Changing a minibinder against ribosomal protein bS6

The target was small ribosomal subunit protein bS6 from Cyanothece sp.

Target sequence: MTQLYETMYIIRPDLGEETVDQVINQYQSLLRDQGAEDVQTQHRGKRRLAYEIRKFREGIYVQMNYKAAGPLVANLQRAMRLSDEVIRYLTICQDEPDTDVEAATA

Starting binder: MSLREKLRAEMRRMIESGMTFYEFVDGIFEVLGELGTPGARKAADLADEALEEYQELKAGRIKKDAKEQNIEFAAYLNRYLAEHMTEEEDADQ

The predicted pose of the binder on its target:
Amino acid sequence: MTQLYETMYIIRPDLGEETVDQVINQYQSLLRDQGAEDVQTQHRGKRRLAYEIRKFREGIYVQMNYKAAGPLVANLQRAMRLSDEVIRYLTICQDEPDTDVEAATA
Amino acid sequence: MSLREKLRAEMRRMIESGMTFYEFVDGIFEVLGELGTPGARKAADLADEALEEYQELKAGRIKKDAKEQNIEFAAYLNRYLAEHMTEEEDADQ
């Protein structure tokens, strides 16, 4: 059973742009190679962290939206946990789209 | 006031403010990072482990805008810290 997921992850800010691009591509490929559908990635940019992680006060936020089965999410999160480049990750499941409200009012 | 008491008070405030789960998690780590003590650093490490375990237990069913999930995670984290921190660490020394 596939569901809509959103994973937000934070890359340490002291990496070069090419390395950041490689990290982003790595996780996109992981998702697609393992059967995720509709993979969309948004580079949210370097932002101030709400908290200091390993003395970093900024991080590069990346958001991925995708359709997948639950085991793929576990694999993605394991890979991010083992990464030296990703300092935080969080995944939510999107149960219901808010677009139905806009359609009702239109 | 103990480390866990300080954290619990801040989590209560964040829950009442209506944060998403993303914002709530960030806020927890902000509180611990601002304290900067050895106990807070251990609590942050444990919170990171608890968050991973919580995400695994929910099996991808964490909802974006669920105040009840923030309350549930806060309770989960409090128990996790109580189970994995010594009294000395919780006293923040």

All structures and changes in binding described here were computed, and none was measured.

1. Glu30Gln/Gln55Tyr changed two binder residues. Glu30, in helix 2, had rested against target Ala50, while Gln55, in helix 3, had packed on target Leu90 and hydrogen-bonded to the Thr91 backbone. Relative to the parent (the starting design), the mutant was predicted to be a far poorer binder. No reliable pose emerged. A bulky ring probably could not reproduce glutamine's hydrogen bond, though either change could have been responsible.

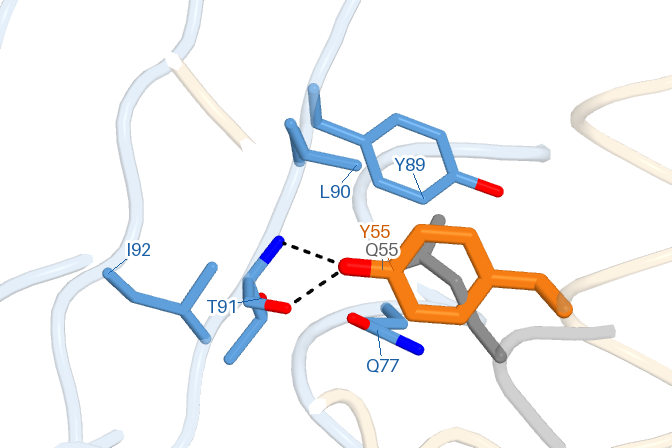
Gln55Tyr near target Tyr89, Leu90 and Thr91, with the old side chain gray, the new one orange and target residues blue. In every panel, a dashed line is a polar contact in that particular model; the text goes by what most predictions agree on, which may be fewer bonds.

2. Asp26Phe replaced a helix 2 residue that had only grazed target Tyr51. The mutant's predicted affinity was much lower than the parent's. The complex could not be modelled with confidence; perhaps there was too little room for a large ring.

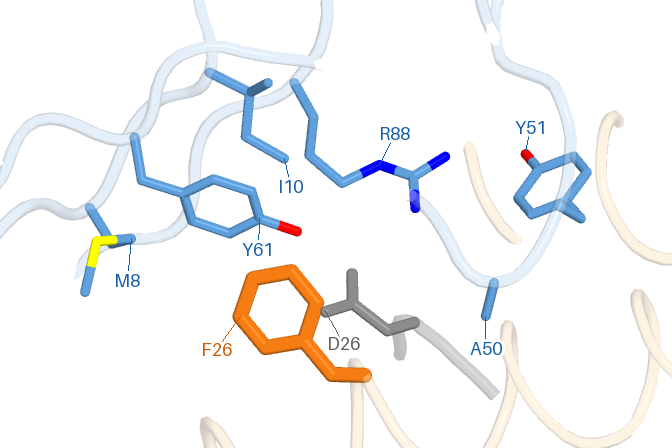
Asp26Phe with target Ala50, Tyr51 and Arg88.

3. Leu51Phe enlarged a helix 3 side chain that had leaned on target Leu90. When it was introduced, predicted binding declined. The pose became uncertain. Both residues are hydrophobic, so shape was the likelier problem.

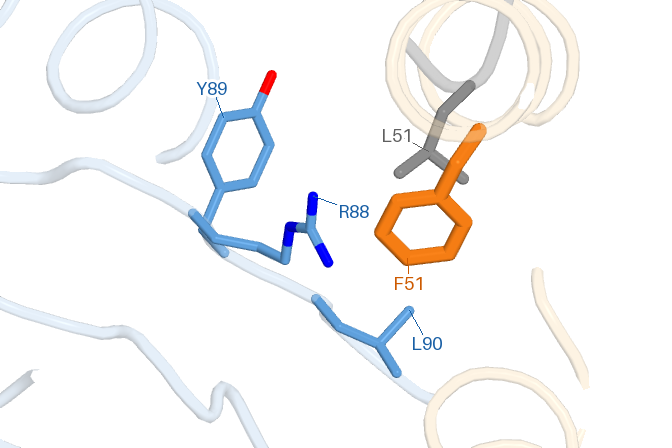
Leu51Phe beside target Arg88, Tyr89 and Leu90.

4. Leu51Ala/Ile62Leu shortened that same contact with target Leu90 and altered loop residue Ile62, whose backbone had hydrogen-bonded to that of target Cys93. The pair made a poorer binder than the parent in the prediction, with no dependable pose. Alanine may have left a gap over Leu90, but the two effects could not be separated.

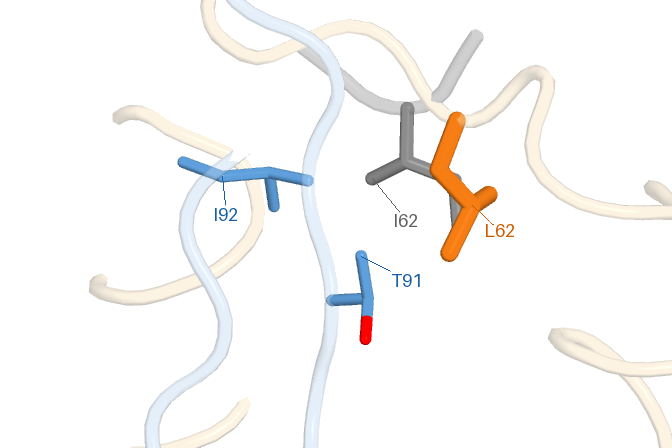
Ile62Leu next to target Thr91 and Ile92.

5. Gln55Met removed the amide that had bonded to the target's Thr91 backbone. Computed affinity was lower than the parent's, and no convincing pose was found. Methionine has a similar reach but cannot donate a side-chain hydrogen bond, which suggested that the polar tip mattered.

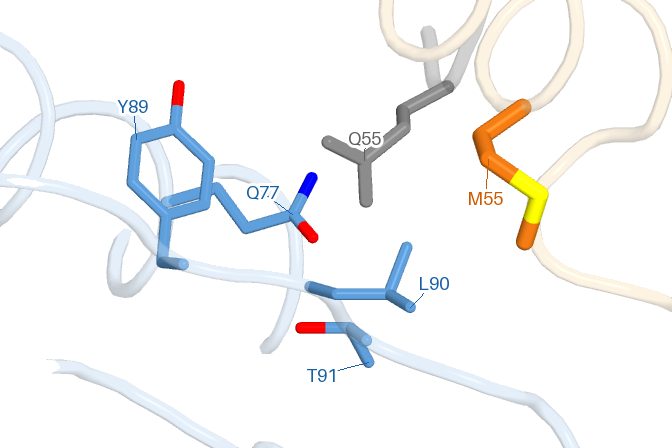
Gln55Met among target Gln77, Tyr89, Leu90 and Thr91.

6. Lys64Ile changed a loop residue that had lain against target Ile92. With it, predicted binding held about steady, and the parent stayed. Ile64 only brushed target Asp95, while binder Gln55 gained a hydrogen bond to target Gln77. The lysine's packing was apparently dispensable or compensated for.

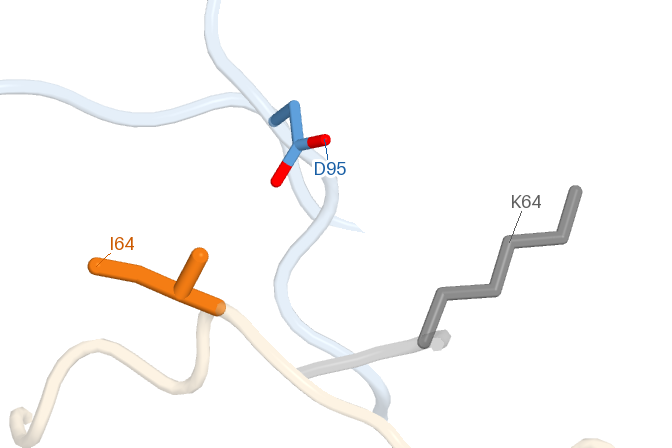
Lys64Ile near target Asp95, with the old binder laid onto the new pose.

7. Asp65Asn neutralized a loop residue with no lasting target contact. The mutant was predicted to be a better binder and became the parent. Asn65 made no steady contact either, and binder Phe21 lost its packing on target Leu90, so the contacts did not explain the gain. Less repulsion from the target's acidic tail was one possibility.

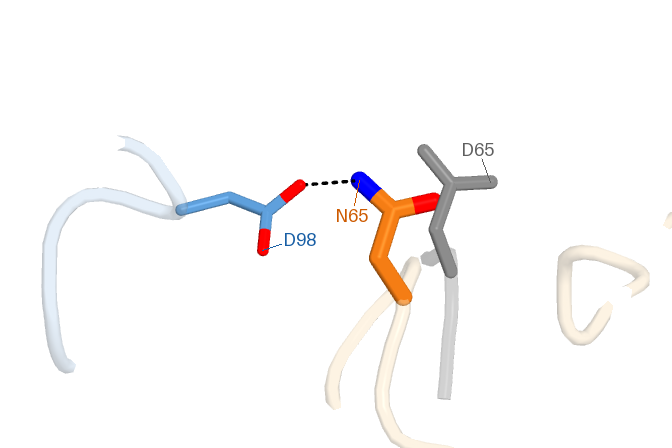
Asp65Asn with target Asp98.

8. Arg61Leu/Lys64Met removed two positive charges from the loop, where Arg61 had skimmed target Cys93 and Lys64 had packed on target Ile92. Predicted affinity was about the same, so the parent was kept. Neither new residue held a contact. Binder Gln55 and Ala59 picked up target Gln77 and Ala74, respectively, while Glu52 lost target Tyr89 and Ile62 lost its backbone bond to target Cys93. These shifts may have cancelled out.

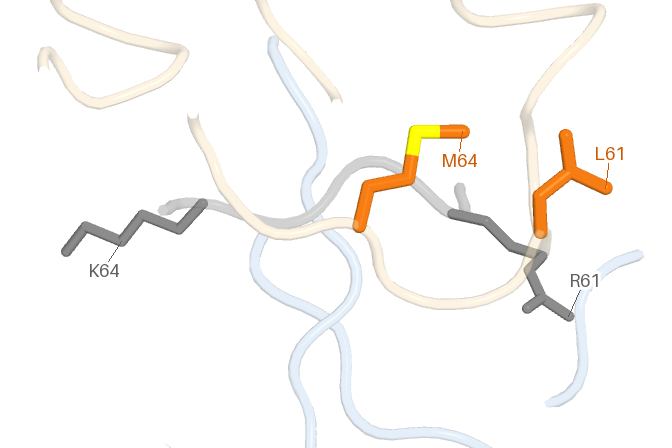
Arg61Leu/Lys64Met, with the old binder laid onto the new pose and no target residue close enough to draw.

9. Leu51Asn put an amide where leucine had met target Leu90. When it entered the parent, predicted binding fell sharply, leaving no trustworthy pose. With phenylalanine and alanine also faring worse, the site seemed to need both leucine's shape and its hydrophobicity.

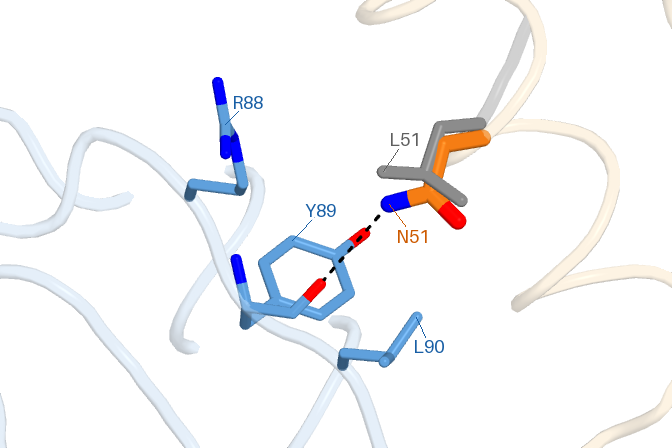
Leu51Asn facing target Arg88, Tyr89 and Leu90.

10. Ile62Leu, now alone, changed the residue whose backbone had paired with target Cys93. Relative to the parent, it gave a poorer predicted binder. The backbone bond survived and binder Phe21 regained target Leu90, so the contacts offered no explanation. Isoleucine's beta branch may have better supported an extended backbone along the target strand.

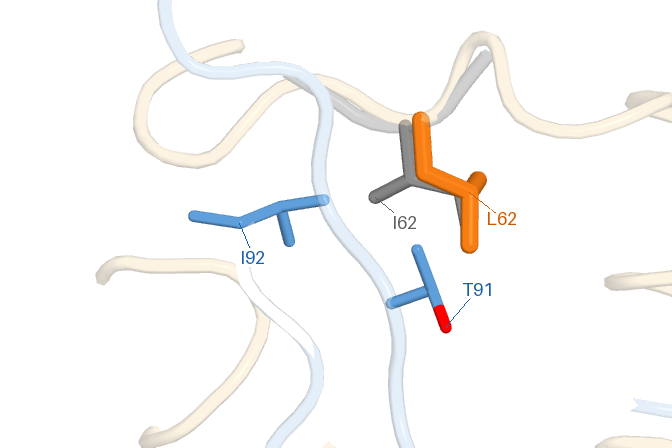
Ile62Leu alongside target Thr91 and Ile92.

11. Leu57Glu/Ala59Pro changed a residue in helix 3 and one in the following loop, neither in steady contact with the target. The mutant's predicted affinity was higher, and it became the parent. Pro59 packed on target Val73 and Ala74, while Glu57 stayed out of contact. Binder Ile62 gained packing on target Ile92 and Lys64 a hydrogen bond to target Gln94, although Val25 lost target Leu90. Proline plausibly stiffened the loop while covering a small hydrophobic patch, but neither change was tested alone.

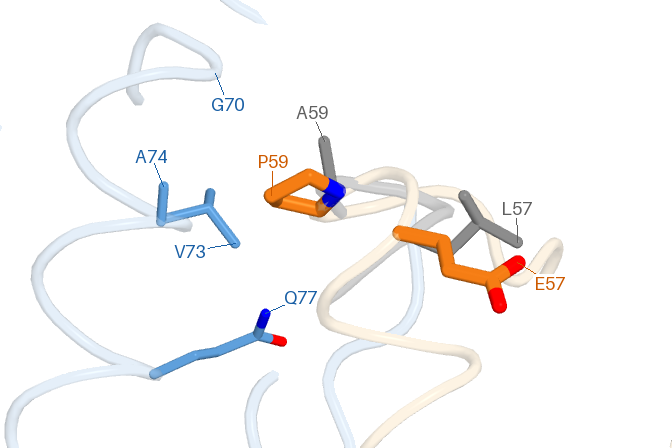
Leu57Glu/Ala59Pro with target Val73, Ala74 and Gln77.

12. Asp45Tyr/Glu52Leu replaced two helix 3 acids, the first lightly touching target Tyr51 and the second target Arg81 and Tyr89. With both introduced, modelled binding was essentially unchanged, and the parent stayed. Leu52 packed on Tyr89, Tyr45 found no steady partner, and binder Lys64 lost its bond to target Gln94. Neither acid appeared essential.

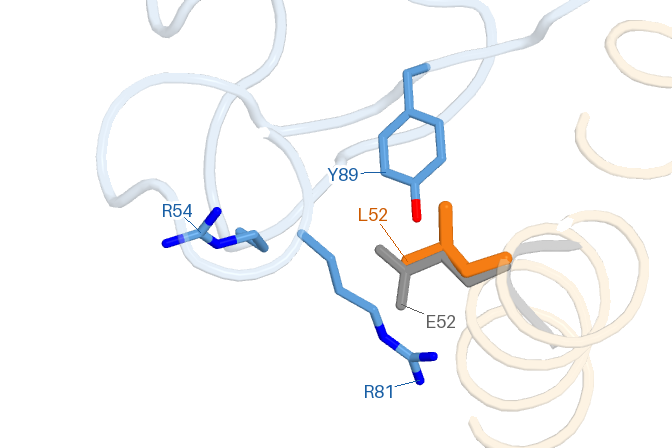
Glu52Leu near target Arg54, Arg81 and Tyr89.

13. Gly60Ala/Lys63Asn changed two loop residues. Gly60 had grazed target Tyr5, Val73 and Cys93, and Lys63 had grazed target Ile92 and Cys93. The pair made a much poorer predicted binder. Ala60 kept only a touch on Tyr5, and Asn63 on Cys93. Binder Pro59 lost target Ala74 and Lys64 lost target Gln94, though Val25 recovered target Leu90. The turn may have needed glycine's backbone freedom, but Lys63Asn could have contributed too.

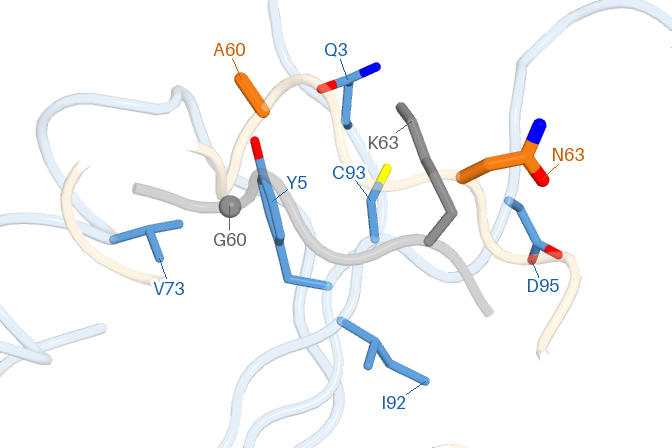
Gly60Ala/Lys63Asn with target Tyr5, Val73, Ile92 and Cys93.

14. Val25Pro/Glu52Lys altered a helix 2 residue that no longer had a steady contact, and reversed a charge lying near target Arg81 and Tyr89. Computed affinity was lower than the parent's. Pro25 remained out of contact and Lys52 packed on Tyr89. New contacts appeared elsewhere, including a salt bridge from binder Glu49 to target Arg81, while Lys64 lost target Gln94. Proline disrupting the helix, or lysine's charge near Arg81, may have outweighed those gains.

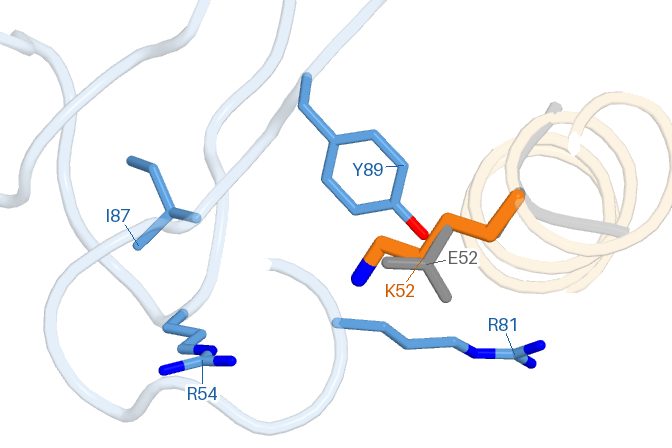
Glu52Lys with target Arg54, Arg81 and Tyr89.

15. Tyr22Arg/Lys63Asn paired the same loop change with replacement of a helix 2 tyrosine that had hydrogen-bonded to target Glu6 and packed on Glu6, Met8, Leu90 and Ile92. When both were introduced, predicted binding dropped steeply. Arg22 formed a salt bridge with Glu6 and kept Met8 and Leu90, but lost Ile92. Asn63 grazed target Ile92 and Cys93, as lysine had. The salt bridge probably could not replace the ring's fit, although Lys63Asn was not isolated.

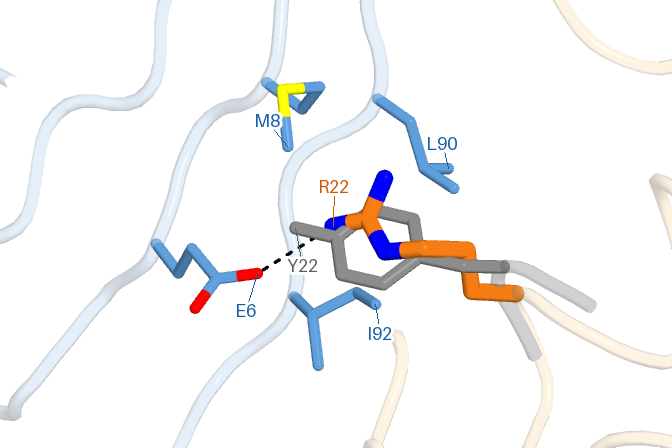
Tyr22Arg against target Glu6, Met8, Leu90 and Ile92.

16. Tyr22Phe removed only the hydroxyl that had bonded to target Glu6. Relative to the parent, it made a far poorer predicted binder. Phe22 kept target Met8 and Leu90 but lost Glu6 and Ile92, and the pose shifted. Binder Val25 met target Leu90 again, while Pro59, Ile62 and Lys64 lost contacts with target Ala74, Cys93 and Gln94, respectively. Ring and hydroxyl together seemed to hold the binder in register.

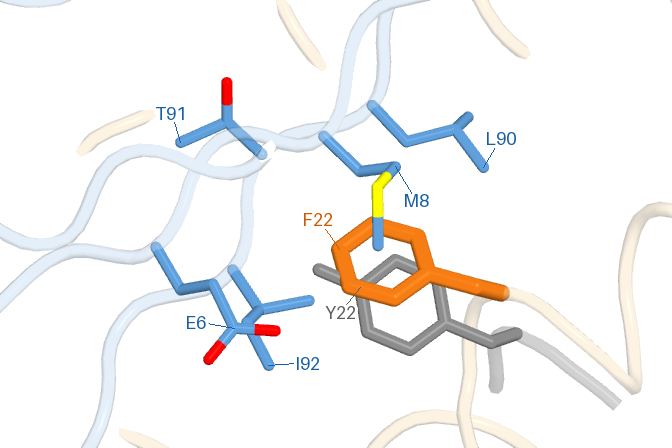
Tyr22Phe against target Glu6, Met8, Leu90 and Ile92.

17. Ala66Ser changed a helix 4 residue without a steady target contact. Predicted affinity was about level with that of the parent, which was retained. Ser66 also stayed clear. Binder Lys63 gained a salt bridge to target Asp95, perhaps offsetting the loss of Ile62's packing on target Ile92 and Lys64's bond to target Gln94.

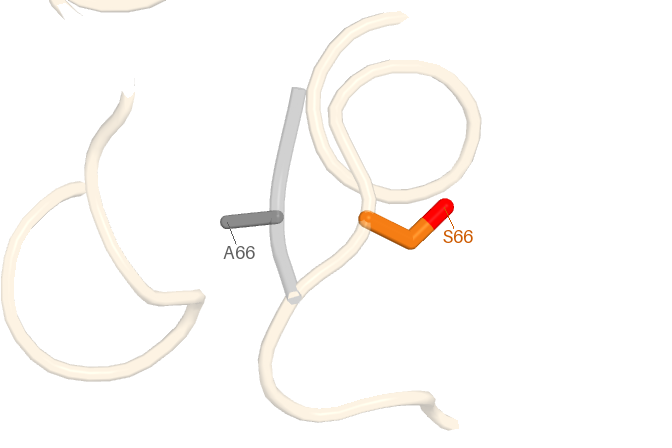
Ala66Ser, with no target residue near enough to draw.

18. Gln55Val shortened a residue that by then hydrogen-bonded to the backbones of target Tyr89 and Thr91 and packed on Tyr89 and Leu90. With it, predicted binding declined greatly. Val55 kept only Leu90; binder Glu56 gained a hydrogen bond to Tyr89, and Lys64 lost target Gln94. Like methionine and tyrosine, valine lacked the amide that probably fastened helix 3 to the target strand.

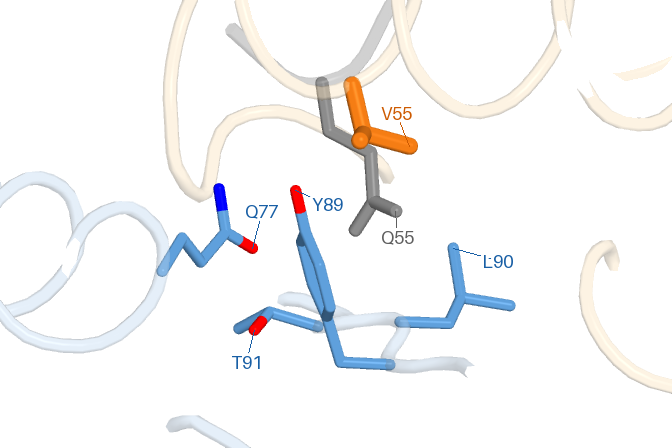
Gln55Val among target Gln77, Tyr89, Leu90 and Thr91.

19. Arg12Glu reversed a charge in helix 1 that had no steady target contact. The mutant was predicted to be a better binder than the parent and was carried forward. Glu12 made no steady contact either, so any benefit was presumably indirect, through overall charge or the binder's own fold.

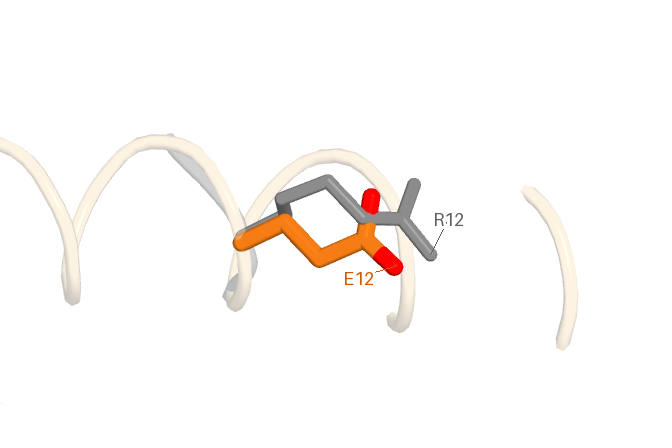
Arg12Glu, with no target residue within drawing range.

The best design carried Arg12Glu/Leu57Glu/Ala59Pro/Asp65Asn and was predicted to bind far better than the start, with a confidently modelled interface.

Final binder: MSLREKLRAEMERMIESGMTFYEFVDGIFEVLGELGTPGARKAADLADEALEEYQEEKPGRIKKNAKEQNIEFAAYLNRYLAEHMTEEEDADQ

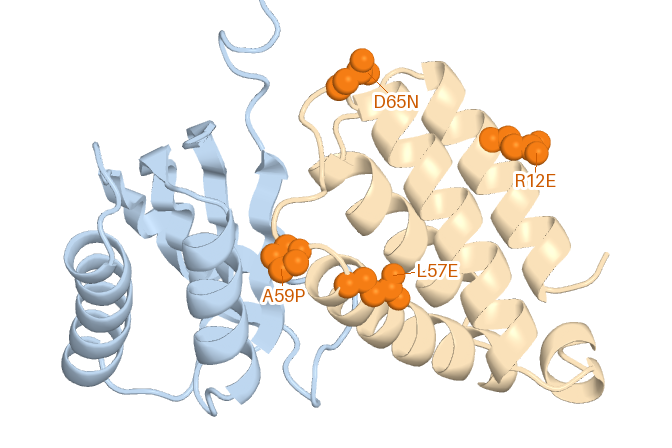
The final complex, with the target pale blue, the binder pale orange and the changed side chains as orange spheres.

The predictions favored a binder built around target Leu90 and its strand. Three binder positions stood out: tyrosine at 22, covering target Met8, Leu90 and Ile92 while bonding to Glu6; leucine at 51, fitting against Leu90; and glutamine at 55, bonding to the target backbone at Tyr89 and Thr91. Binder Phe21 and Phe29 added aromatic packing, on target Leu90 and on Tyr51 and Arg88, respectively, but were never varied.

In the loop, the predictions favored isoleucine at 62, paired with the target's Cys93 backbone, and neutral asparagine at 65. Proline at 59, over target Val73 and Ala74, was favored in combination with Glu57, as was Glu12 away from the interface. Positions 45, 52, 61, 64 and 66 tolerated some substitution without predicted gain. The predictions argued against replacing Tyr22, Leu51 or Gln55, even conservatively, and against a bulky ring at 26. Proline at 25, lysine at 52, alanine at 60 and asparagine at 63 were also suspect, though each appeared only in combinations.